Reading an antibody interface with a cytochrome c domain

This site poses a problem of mixed chemistry: acidic side chains, arginines and exposed backbone lie beside small nonpolar patches, and any polar group that a binder covers needs a replacement for the water it loses. The target is a cytochrome c domain-containing protein from Actinomycetota.

Target sequence: MRPHPLFAIAALLLAGACAGSPPPVPGADSGTADPVLVEGRGVWARSCSSCHAPDGSGGRGPSLRAMVERFPDSIDQMALVTEGRRGMPAFGGRYSDAEILAVVRYTREVLGTAPHPAGS

The binder is an antibody Fv, which starts as: VH: EVQLVESGAEVKKPGSSVKVSCKASGGTFSSKTQSWVRQAPGQGLEWMGRIIRTPALTRYAQKFQGRVTITADESTSTAYMELSSLRSEDTAVYYCARPSRDLDFPTLAYWGQGTTVTVSS VL: QSALTQPASVSGSLGQSVTISCTGTSSNIGGYDDVSWYQQHPGKAPNLMIYDTTRASGVSNRFSGSKSGNTASLTISGLQAEDEADYYCSSYDSKSAIVFGGGTKLTVL

Predicted complex (target, then binder):
């Protein structure tokens, strides 16, 4: 999935007009973003946001905005994403382990620290 | 259907190490998780740790942190649990166990037959 | 000590029902929907009976699971001699990952 670059200016001018996009990784505009988090946002957009909403607030799947609290050790969250659970497919055969780590980090470090849906 | 077969019984001296193997048959290479659970004589079940087999990421119970090492060899479909600095309290049956794809994490659907480890001086 | 509290033993007569409780905290049973129950006969590996409120494949409908707040329950109706075994509950725990109850010995009278 690709955001339309021509509408990025409109989002800045209309605060919240781009509510359908996953939150941006910190430093994306300045070229300083952590490349793992950038990859994680990509995985999120492709496979996760349709069930959990672009900002992780929840939809068909539960909210993922409190993953640090729900899984204090991120390895347990990785095990869940790898194995799946009822209503959520296993991703261990679809994505590499690096891609799974990337999306887990994105949910914890970007979605979990966004107090408002700035880039949803 | 996944079947888990563990290595044979062991008798060990205090201070030594033991390495139990768990070979899966009927399973796939996929990056499924595997747990180790022990049971001392007359006691309950105690979770020791889990591996996500690829890329071999482990989570250990706090009680065993620093003494347990869980590894996997995907080419032989075998996982291993090594427990070091053995004490008499480590006398137990050691089980390997796996979830099923159609069950919720962290449910353990498949169990090995158990490996008896006796630590005696 | 076990993270989840079960009675040490329960008993019932053939044909009766028994319920085995499993009490935890908000960090495990109260906060997650993944309680499971295992049956273990002497000398055998544990056998999965219930996960959440669903019976594992091949498990008799005499076995049912439920949960309220921090307490999960396994109910066995129509007790039969082969139900005599040890029963363990298990849950995810936010600090400890997977935790087990101390086990309950069921005696069929």
């Amino acid at each position: 999935m690709r955001p339309h670059p021509l509408f990025a200016i409109a989002a800045l001018l209309l605060a919240g007009a781009c509510a359908g996009s996953p939150p941006p990784v910190p430093g994306a505009d300045s070229g300083t973003a952590d490349p793992v988090l950038v990859e994680g946002r990509g995985v999120w957009a492709r496979s996760c946001s349709s069930c959990h909403a672009p900002d992780g607030s929840g939809g068909r799947g539960p909210s993922l905005r409190a993953m640090v609290e729900r899984f204090p050790d991120s390895i347990d969250q990785m095990a869940l994403v790898t194995e799946g659970r009822r209503g959520m497919p296993a991703f261990g055969g679809r994505y590499s382990d690096a891609e799974i780590l990337a999306v887990v980090r994105y949910t914890r470090e970007v979605l979990g620290t966004a107090p408002h849906p700035a880039g949803s | 259907e996944v079947q888990l077969v563990e290595s044979g019984a062991e008798v060990k001296k205090p201070g030594s190490s033991v390495k139990v193997s768990c070979k899966a048959s009927g399973g796939t290479f996929s990056s499924k998780t595997q747990s180790w659970v022990r049971q001392a004589p007359g006691q309950g079940l105690e979770w020791m740790g889990r591996i996500i087999r690829t890329p071999a990421l482990t989570r250990y119970a706090q009680k065993f942190q620093g003494r347990v090492t869980i590894t996997a060899d995907e080419s032989t479909s075998t996982a291993y649990m090594e427990l070091s600095s053995l004490r008499s309290e480590d006398t137990a049956v050691y089980y390997c166990a796996r979830p099923s794809r159609d069950l919720d994490f962290p449910t353990l659907a498949y169990w090995g037959q158990g490996t008896t480890v006796t630590v005696s001086s | 000590q076990s993270a989840l509290t079960q009675p040490a033993s329960v008993s019932g007569s053939l044909g009766q029902s028994v319920t085995i409780s499993c009490t935890g905290t908000s960090s495990n049973i109260g906060g997650y929907d993944d309680v499971s129950w295992y049956q273990q006969h002497p000398g055998k590996a544990p056998n999965l009976m219930i996960y959440d409120t669903t019976r594992a494949s091949g498990v008799s409908n005499r076995f049912s699971g439920s949960k309220s707040g921090n307490t999960a329950s396994l109910t066995i109706s129509g007790l039969q001699a082969e139900d005599e075994a040890d029963y363990y509950c298990s849950s995810y725990d936010s600090k400890s990952a997977i935790v087990f109850g101390g086990g309950t010995k069921l005696t069929v009278l």

Every structure and binding outcome here is computed, and none is measured. Binder residues are marked heavy or light, and numbering runs sequentially along each chain, not by an antibody scheme. Each mutant is compared with the parent sequence, meaning the best design so far, which changes only when a mutant improves on it.

1. Heavy T33Y replaces a CDR-H1 threonine that rests against target E83 and hydrogen bonds to it through both backbone and side chain. Should we expect this mutant to bind worse than the parent sequence? Yes, it is predicted to bind far worse. No reliable bound arrangement emerges. Tyrosine keeps a hydroxyl, but carries it beyond a large ring that probably cannot fit where threonine sits.

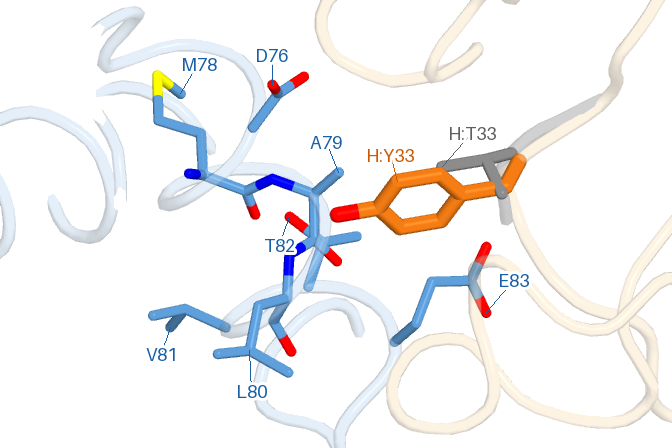
Heavy T33Y is overlaid on the earlier design's pose near target A79, T82 and E83, with the old side chain gray, the new one orange and target residues blue. Dashes in these pictures mark polar contacts in a single prediction; some don't hold up in repeat predictions, and the text doesn't count them.

2. Heavy K32R changes the neighboring lysine, which only grazes target E83. Would it hurt predicted binding? Yes, severely. The mutant cannot be placed on the target with confidence. Since the positive charge survives, arginine's broader tip may be the difficulty, though so faint an original contact does not explain the loss.

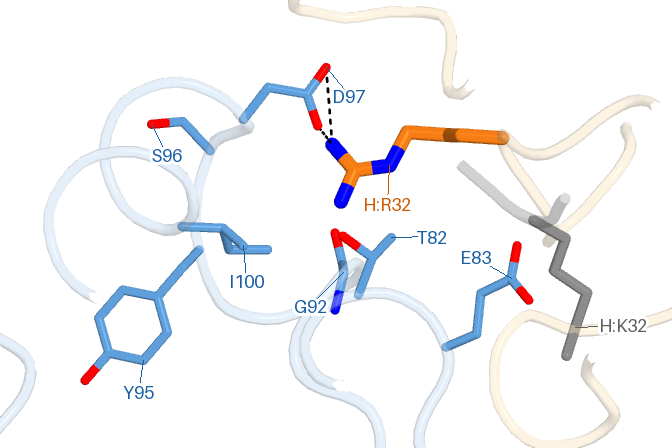
Heavy K32R is shown with target T82, E83, G92 and D97.

3. Light D52E lengthens a CDR-L2 aspartate that forms a salt bridge with target R86. If the binder carried it, would modelled binding get stronger? No, it is predicted to weaken sharply. The mutant's position on the target is uncertain. One extra methylene preserves the charge but may carry it past the spot where it pairs well with the arginine.

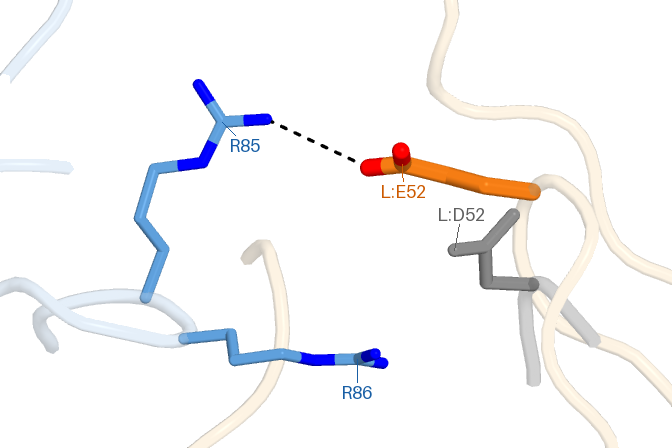
Light D52E is shown with target R85 and R86.

4. Heavy A56G removes the methyl group from a CDR-H2 alanine that has no lasting contact with the target. Should it count as a downgrade? No, it is a predicted upgrade, and it joins the parent sequence. The glycine makes no steady contact either, but heavy S31 gains a hydrogen bond to target E83, and heavy K32 gains one to the backbone of target G92. Glycine's backbone freedom may let the neighboring loops settle differently.

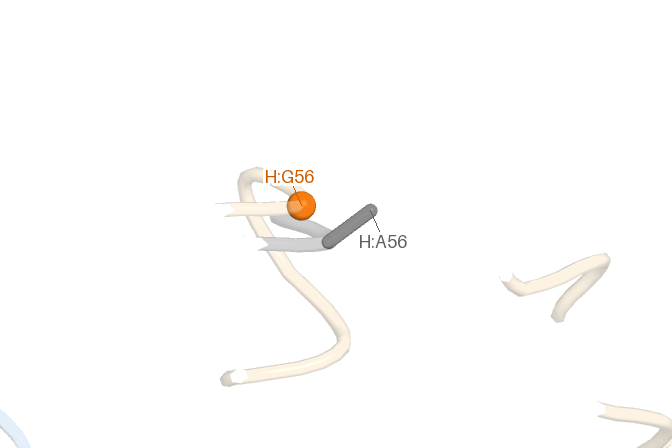
Heavy A56G is shown with no target residue near enough to draw.

5. Heavy F105L replaces a CDR-H3 phenylalanine that lies against target A79 and L80. Does it leave predicted binding intact? No, it is expected to impair binding badly. No dependable complex is found. Leucine is also nonpolar, so this helical patch probably calls for the reach and flat face of the ring.

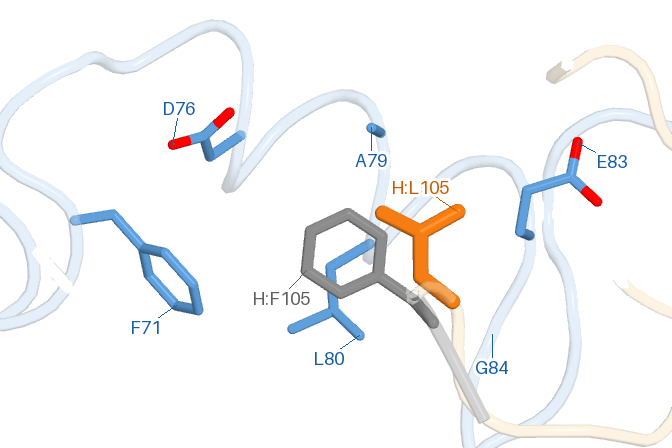
Heavy F105L is shown with target F71, A79, L80 and G84.

6. Heavy R59H changes a CDR-H2 arginine that leans on target D73 and forms salt bridges with both D73 and D76. Could it cost the binder some grip? Yes, the predicted grip loosens greatly. The new contacts cannot be assigned reliably. Histidine is shorter and mostly neutral, so it is unlikely to serve two carboxylates as arginine does.

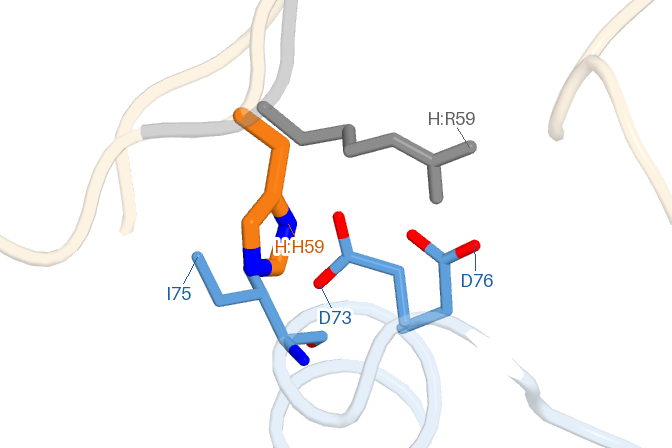
Heavy R59H is overlaid on the earlier design's pose beside target D73, I75 and D76.

7. Heavy I52V/light D33W alters an isoleucine resting on target M78 and A79 and an aspartate that just brushes target R85. Should this mutant bind worse than the parent sequence? Yes, worse is the prediction. Valine keeps only A79, while tryptophan meets target F71, L80 and R85. Heavy L57 picks up target I75, and salt bridges appear from heavy D104 to target R85 and from light D34 to target R86. However, light G31 and Y32 lose their hydrogen bonds to target R70. The losses seem to outweigh the gains, though neither substitution can be blamed alone.

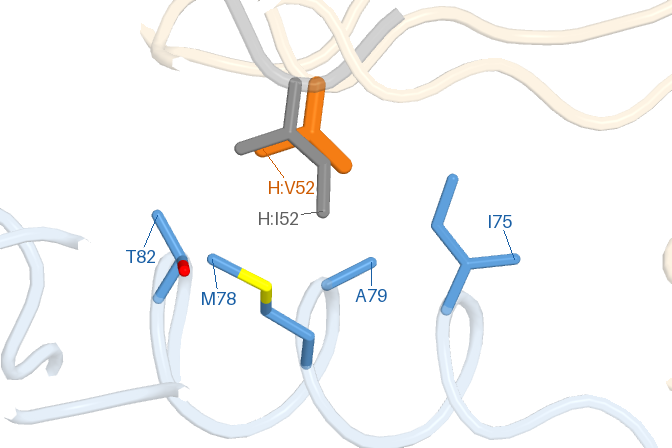
Heavy I52V is shown with target I75, M78, A79 and T82.

8. Heavy K32N shortens a lysine that now lies against target T82 and G92, hydrogen bonds to the G92 backbone, and uses its own backbone to bond with target E83. Would it hurt how the binder sticks? Yes, it is predicted to hurt a great deal. No trustworthy arrangement results. With arginine also disfavored, the position may need lysine's combination of length, slimness and charge.

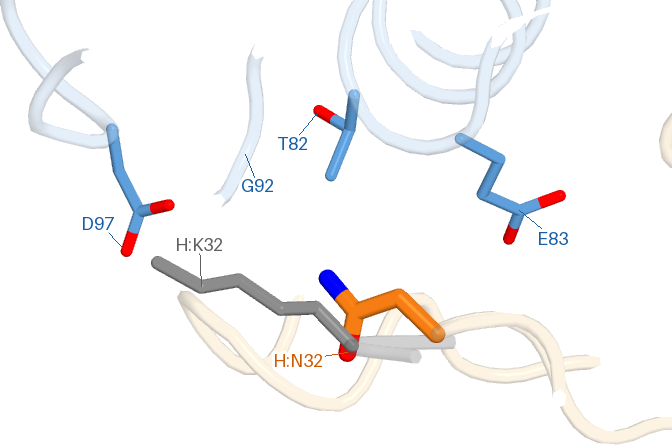
Heavy K32N is shown with target T82, E83, G92 and D97.

9. Heavy K32P/T54N replaces that same lysine at target T82, E83 and G92, along with a threonine that skims target D97. Would the pair strengthen modelled binding? No, it is predicted to weaken it drastically. The complex is too uncertain to read. Proline has no backbone NH to donate and restricts the loop's shape, a plausible cause, although the asparagine's share is unknown.

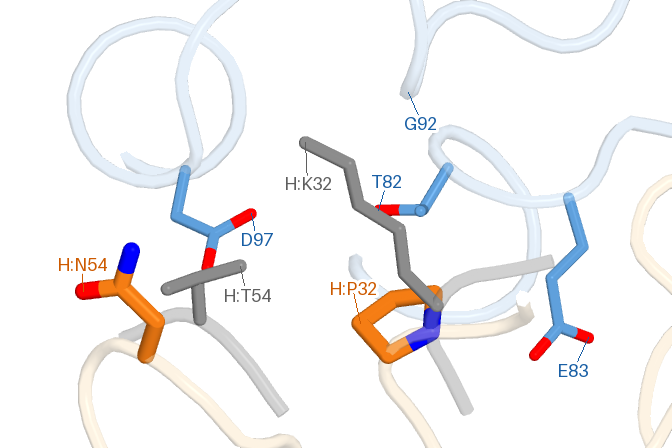
Heavy K32P/T54N is shown with target T82, E83, G92 and D97.

10. Heavy T54H/T58W puts rings in place of two CDR-H2 threonines that make glancing contact with target D97 and I75, respectively. Is this a downgrade from the parent sequence? Yes, a large predicted downgrade. The mutant finds no convincing placement. Added bulk may crowd or reshape the loop, but the sparse original contacts do not settle the cause.

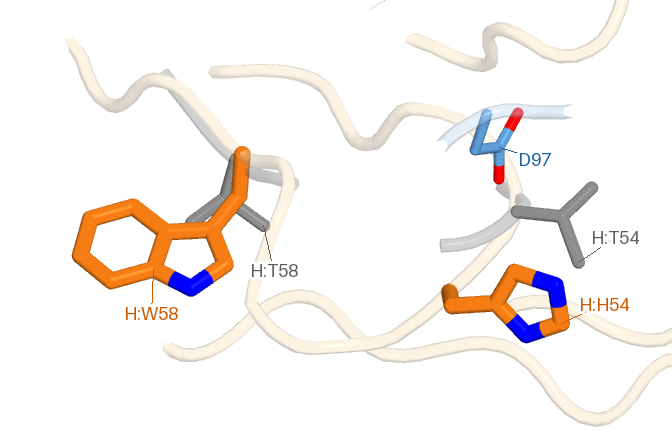
Heavy T54H/T58W is shown with target D97.

11. Heavy T54H/F105M changes the threonine at the edge of target D97 and the phenylalanine covering target A79 and L80. Does binding come through intact? No, it is predicted to suffer. Histidine settles against D97, but methionine leaves the nonpolar patch and only grazes target G84, while heavy D104 loses its salt bridge to target R86. Loss of the phenyl ring is a likely contributor, given heavy F105L, though this pair does not isolate it.

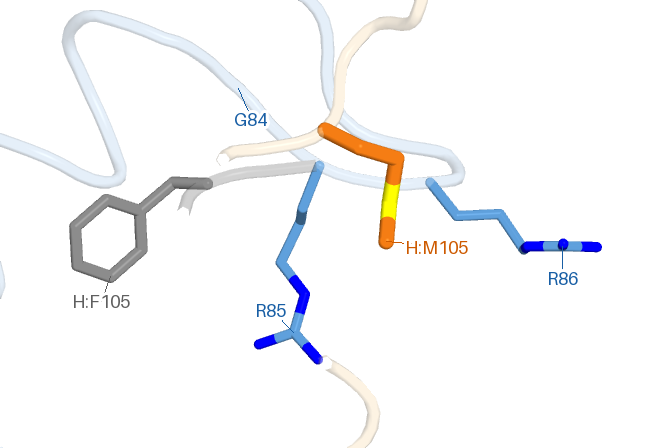
Heavy F105M is shown near target G84, R85 and R86, with the old binder overlaid on the new pose.

12. Heavy K32L/light A97R replaces the lysine contacting target T82, E83 and G92 and a CDR-L3 alanine that scarcely reaches target D76. Could this loosen the binder's hold? Yes, the predicted hold is far weaker. No bound geometry can be trusted. Leucine lacks lysine's charged tip and arginine needs much more room than alanine, so either substitution could be responsible.

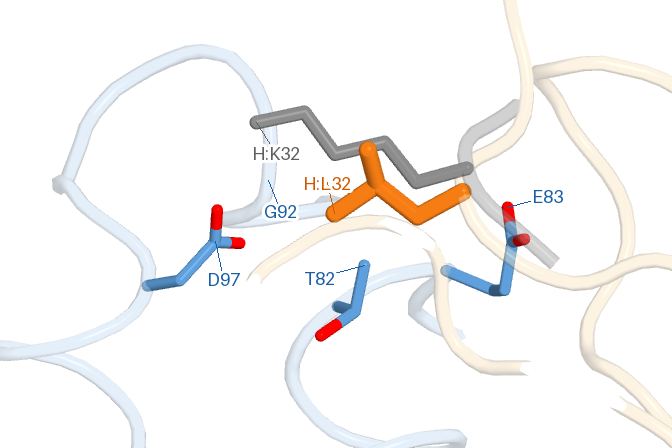
Heavy K32L is overlaid on the earlier design's pose near target T82, E83, G92 and D97.

13. Heavy L103G strips the side chain from a CDR-H3 leucine that lightly brushes target G84 and R85. Should we expect worse binding than with the parent sequence? No, it is predicted to bind far better, and the substitution is carried forward. Glycine forms a backbone-to-backbone hydrogen bond with target R86, heavy F105 forms another with target G84, and heavy R59 closes against target D76. In exchange, heavy D104 loses its hydrogen bond and salt bridge to R86, and heavy S31 its bond to target E83. Removing the side chain probably lets the two backbones approach closely enough to pair.

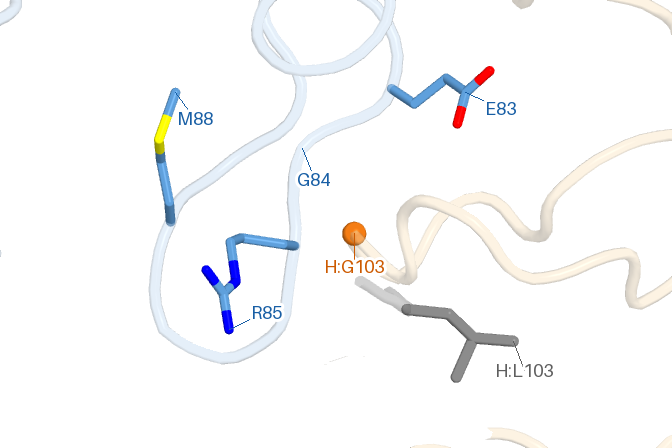
Heavy L103G is shown near target E83, G84, R85 and M88, with the old binder overlaid on the new pose.

14. Heavy R50K swaps a CDR-H2 arginine that forms a salt bridge with target D76 and rests on target A79. Would it harm binding? Yes, it is predicted to. Lysine keeps the salt bridge but loses the A79 contact, which suggests that arginine contributes packing surface as well as charge.

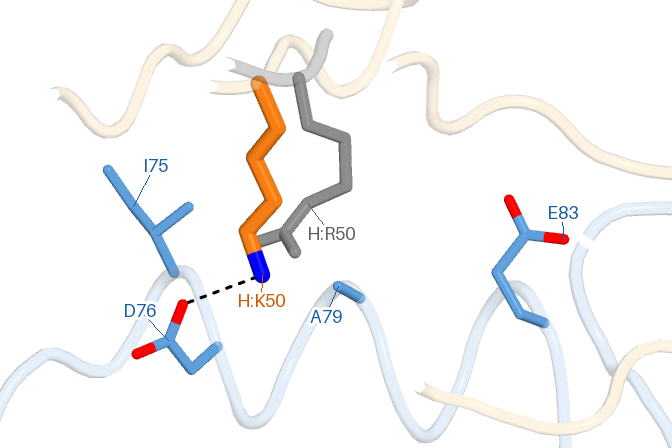
Heavy R50K is shown with target I75, D76, A79 and E83.

15. Light A97R, now alone, replaces the alanine at the fringe of target D76. With this arginine, would modelled binding get stronger? No, it is expected to become much weaker. No credible complex emerges. A nearby carboxylate might seem inviting, but heavy R50 and R59 already pair with D76, so another arginine probably brings crowding and repulsion.

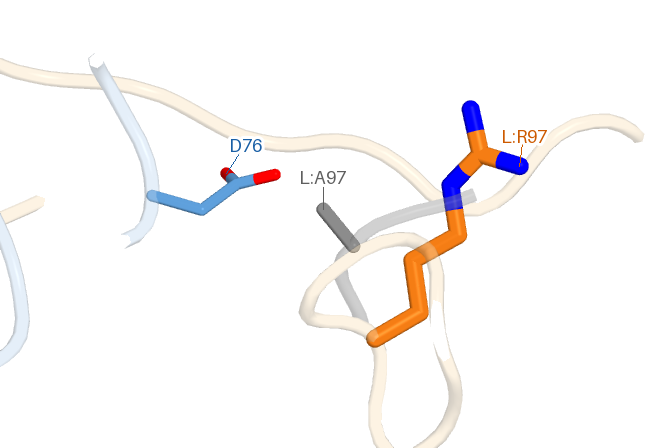
Light A97R is shown with target D76.

16. Light G31D adds an acidic side chain to a CDR-L1 glycine whose backbone hydrogen bonds to target R70. Should it be considered a step down? Yes, it is a predicted downgrade. The backbone bond persists and no salt bridge appears, so the contacts do not explain the result. Aspartate may strain the loop or sit poorly near light D33 and D34.

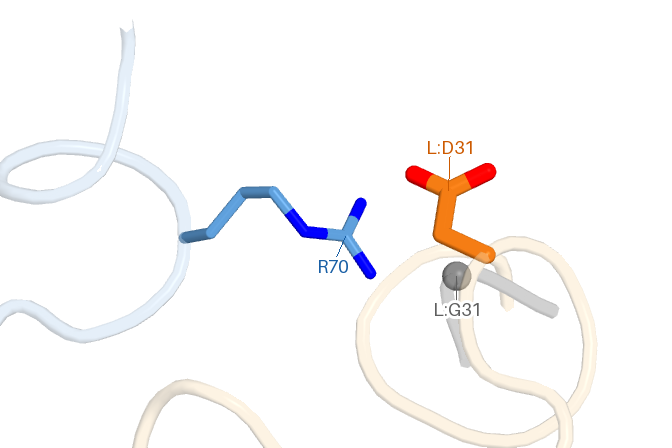
Light G31D is shown with target R70.

17. Heavy P55I/R101G replaces a CDR-H2 proline and a CDR-H3 arginine, neither in steady contact with the target in the parent sequence. Does it leave binding intact? Yes, and it is predicted to improve it, so both substitutions are kept. Isoleucine lies against target M78 and D97, while glycine skims target E83 and A90. Heavy G103 gains a backbone-to-backbone bond with E83, heavy L57 trades M78 for target L101, and heavy I52 loses target A79. New packing and a freer CDR-H3 may both help, but their shares cannot be separated.

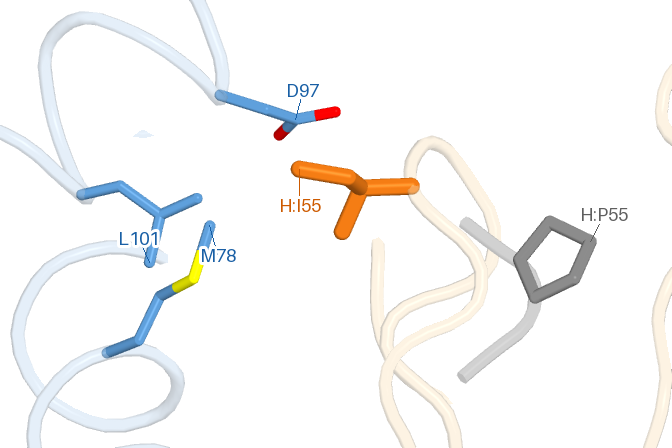
Heavy P55I is shown near target M78, D97 and L101, with the old binder overlaid on the new pose.

The best design overall carries heavy P55I/A56G/R101G/L103G. It is predicted to bind far better than the starting design, and its interface is modelled with confidence.

Final sequence: VH: EVQLVESGAEVKKPGSSVKVSCKASGGTFSSKTQSWVRQAPGQGLEWMGRIIRTIGLTRYAQKFQGRVTITADESTSTAYMELSSLRSEDTAVYYCARPSGDGDFPTLAYWGQGTTVTVSS VL: QSALTQPASVSGSLGQSVTISCTGTSSNIGGYDDVSWYQQHPGKAPNLMIYDTTRASGVSNRFSGSKSGNTASLTISGLQAEDEADYYCSSYDSKSAIVFGGGTKLTVL

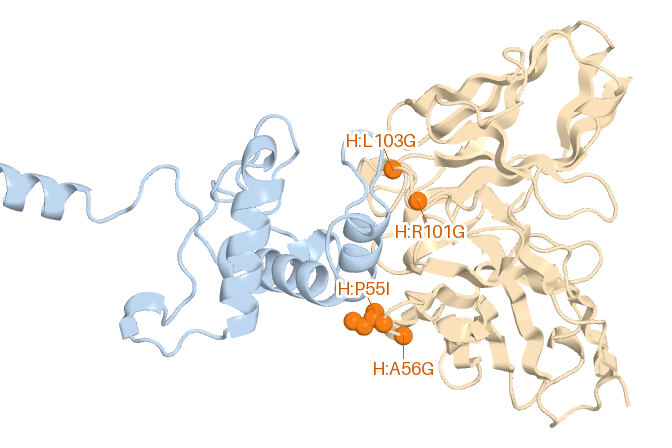
The whole final complex shows the target in pale blue and the binder in pale orange, with side chains that differ from the start as orange spheres.

For this target's acidic residues, the predictions favor precisely shaped partners. Arginines at heavy 50 and 59 pair with target D76, the latter also with D73, while light Y92 hydrogen bonds to D76 and covers target F71. A small threonine at heavy 33 holds target E83, and lysine at heavy 32 lies along target T82 and G92 and reaches D97. On the basic side, aspartate at light 52 meets target R86, and light D33 and D34 meet target R85.

The nonpolar patches are best served in these models by phenylalanine at heavy 105 over target A79 and L80, with heavy I52, I55 and L57 across target I75, M78 and L101. Along target E83 to R86, the predictions favor backbone pairing with CDR-H3, helped by glycine at heavy 103. Glycine is also preferred at heavy 56, apparently for an indirect reason.

The predictions argue against bulk at heavy 33 or light 97, aspartate at light 31, and giving up the lysine at heavy 32, the arginine at heavy 59 or the ring at heavy 105. They also warn against assuming that a swap is safe because it keeps the charge: at heavy 32, heavy 50 and light 52, the same charge on a different side chain is predicted to bind worse.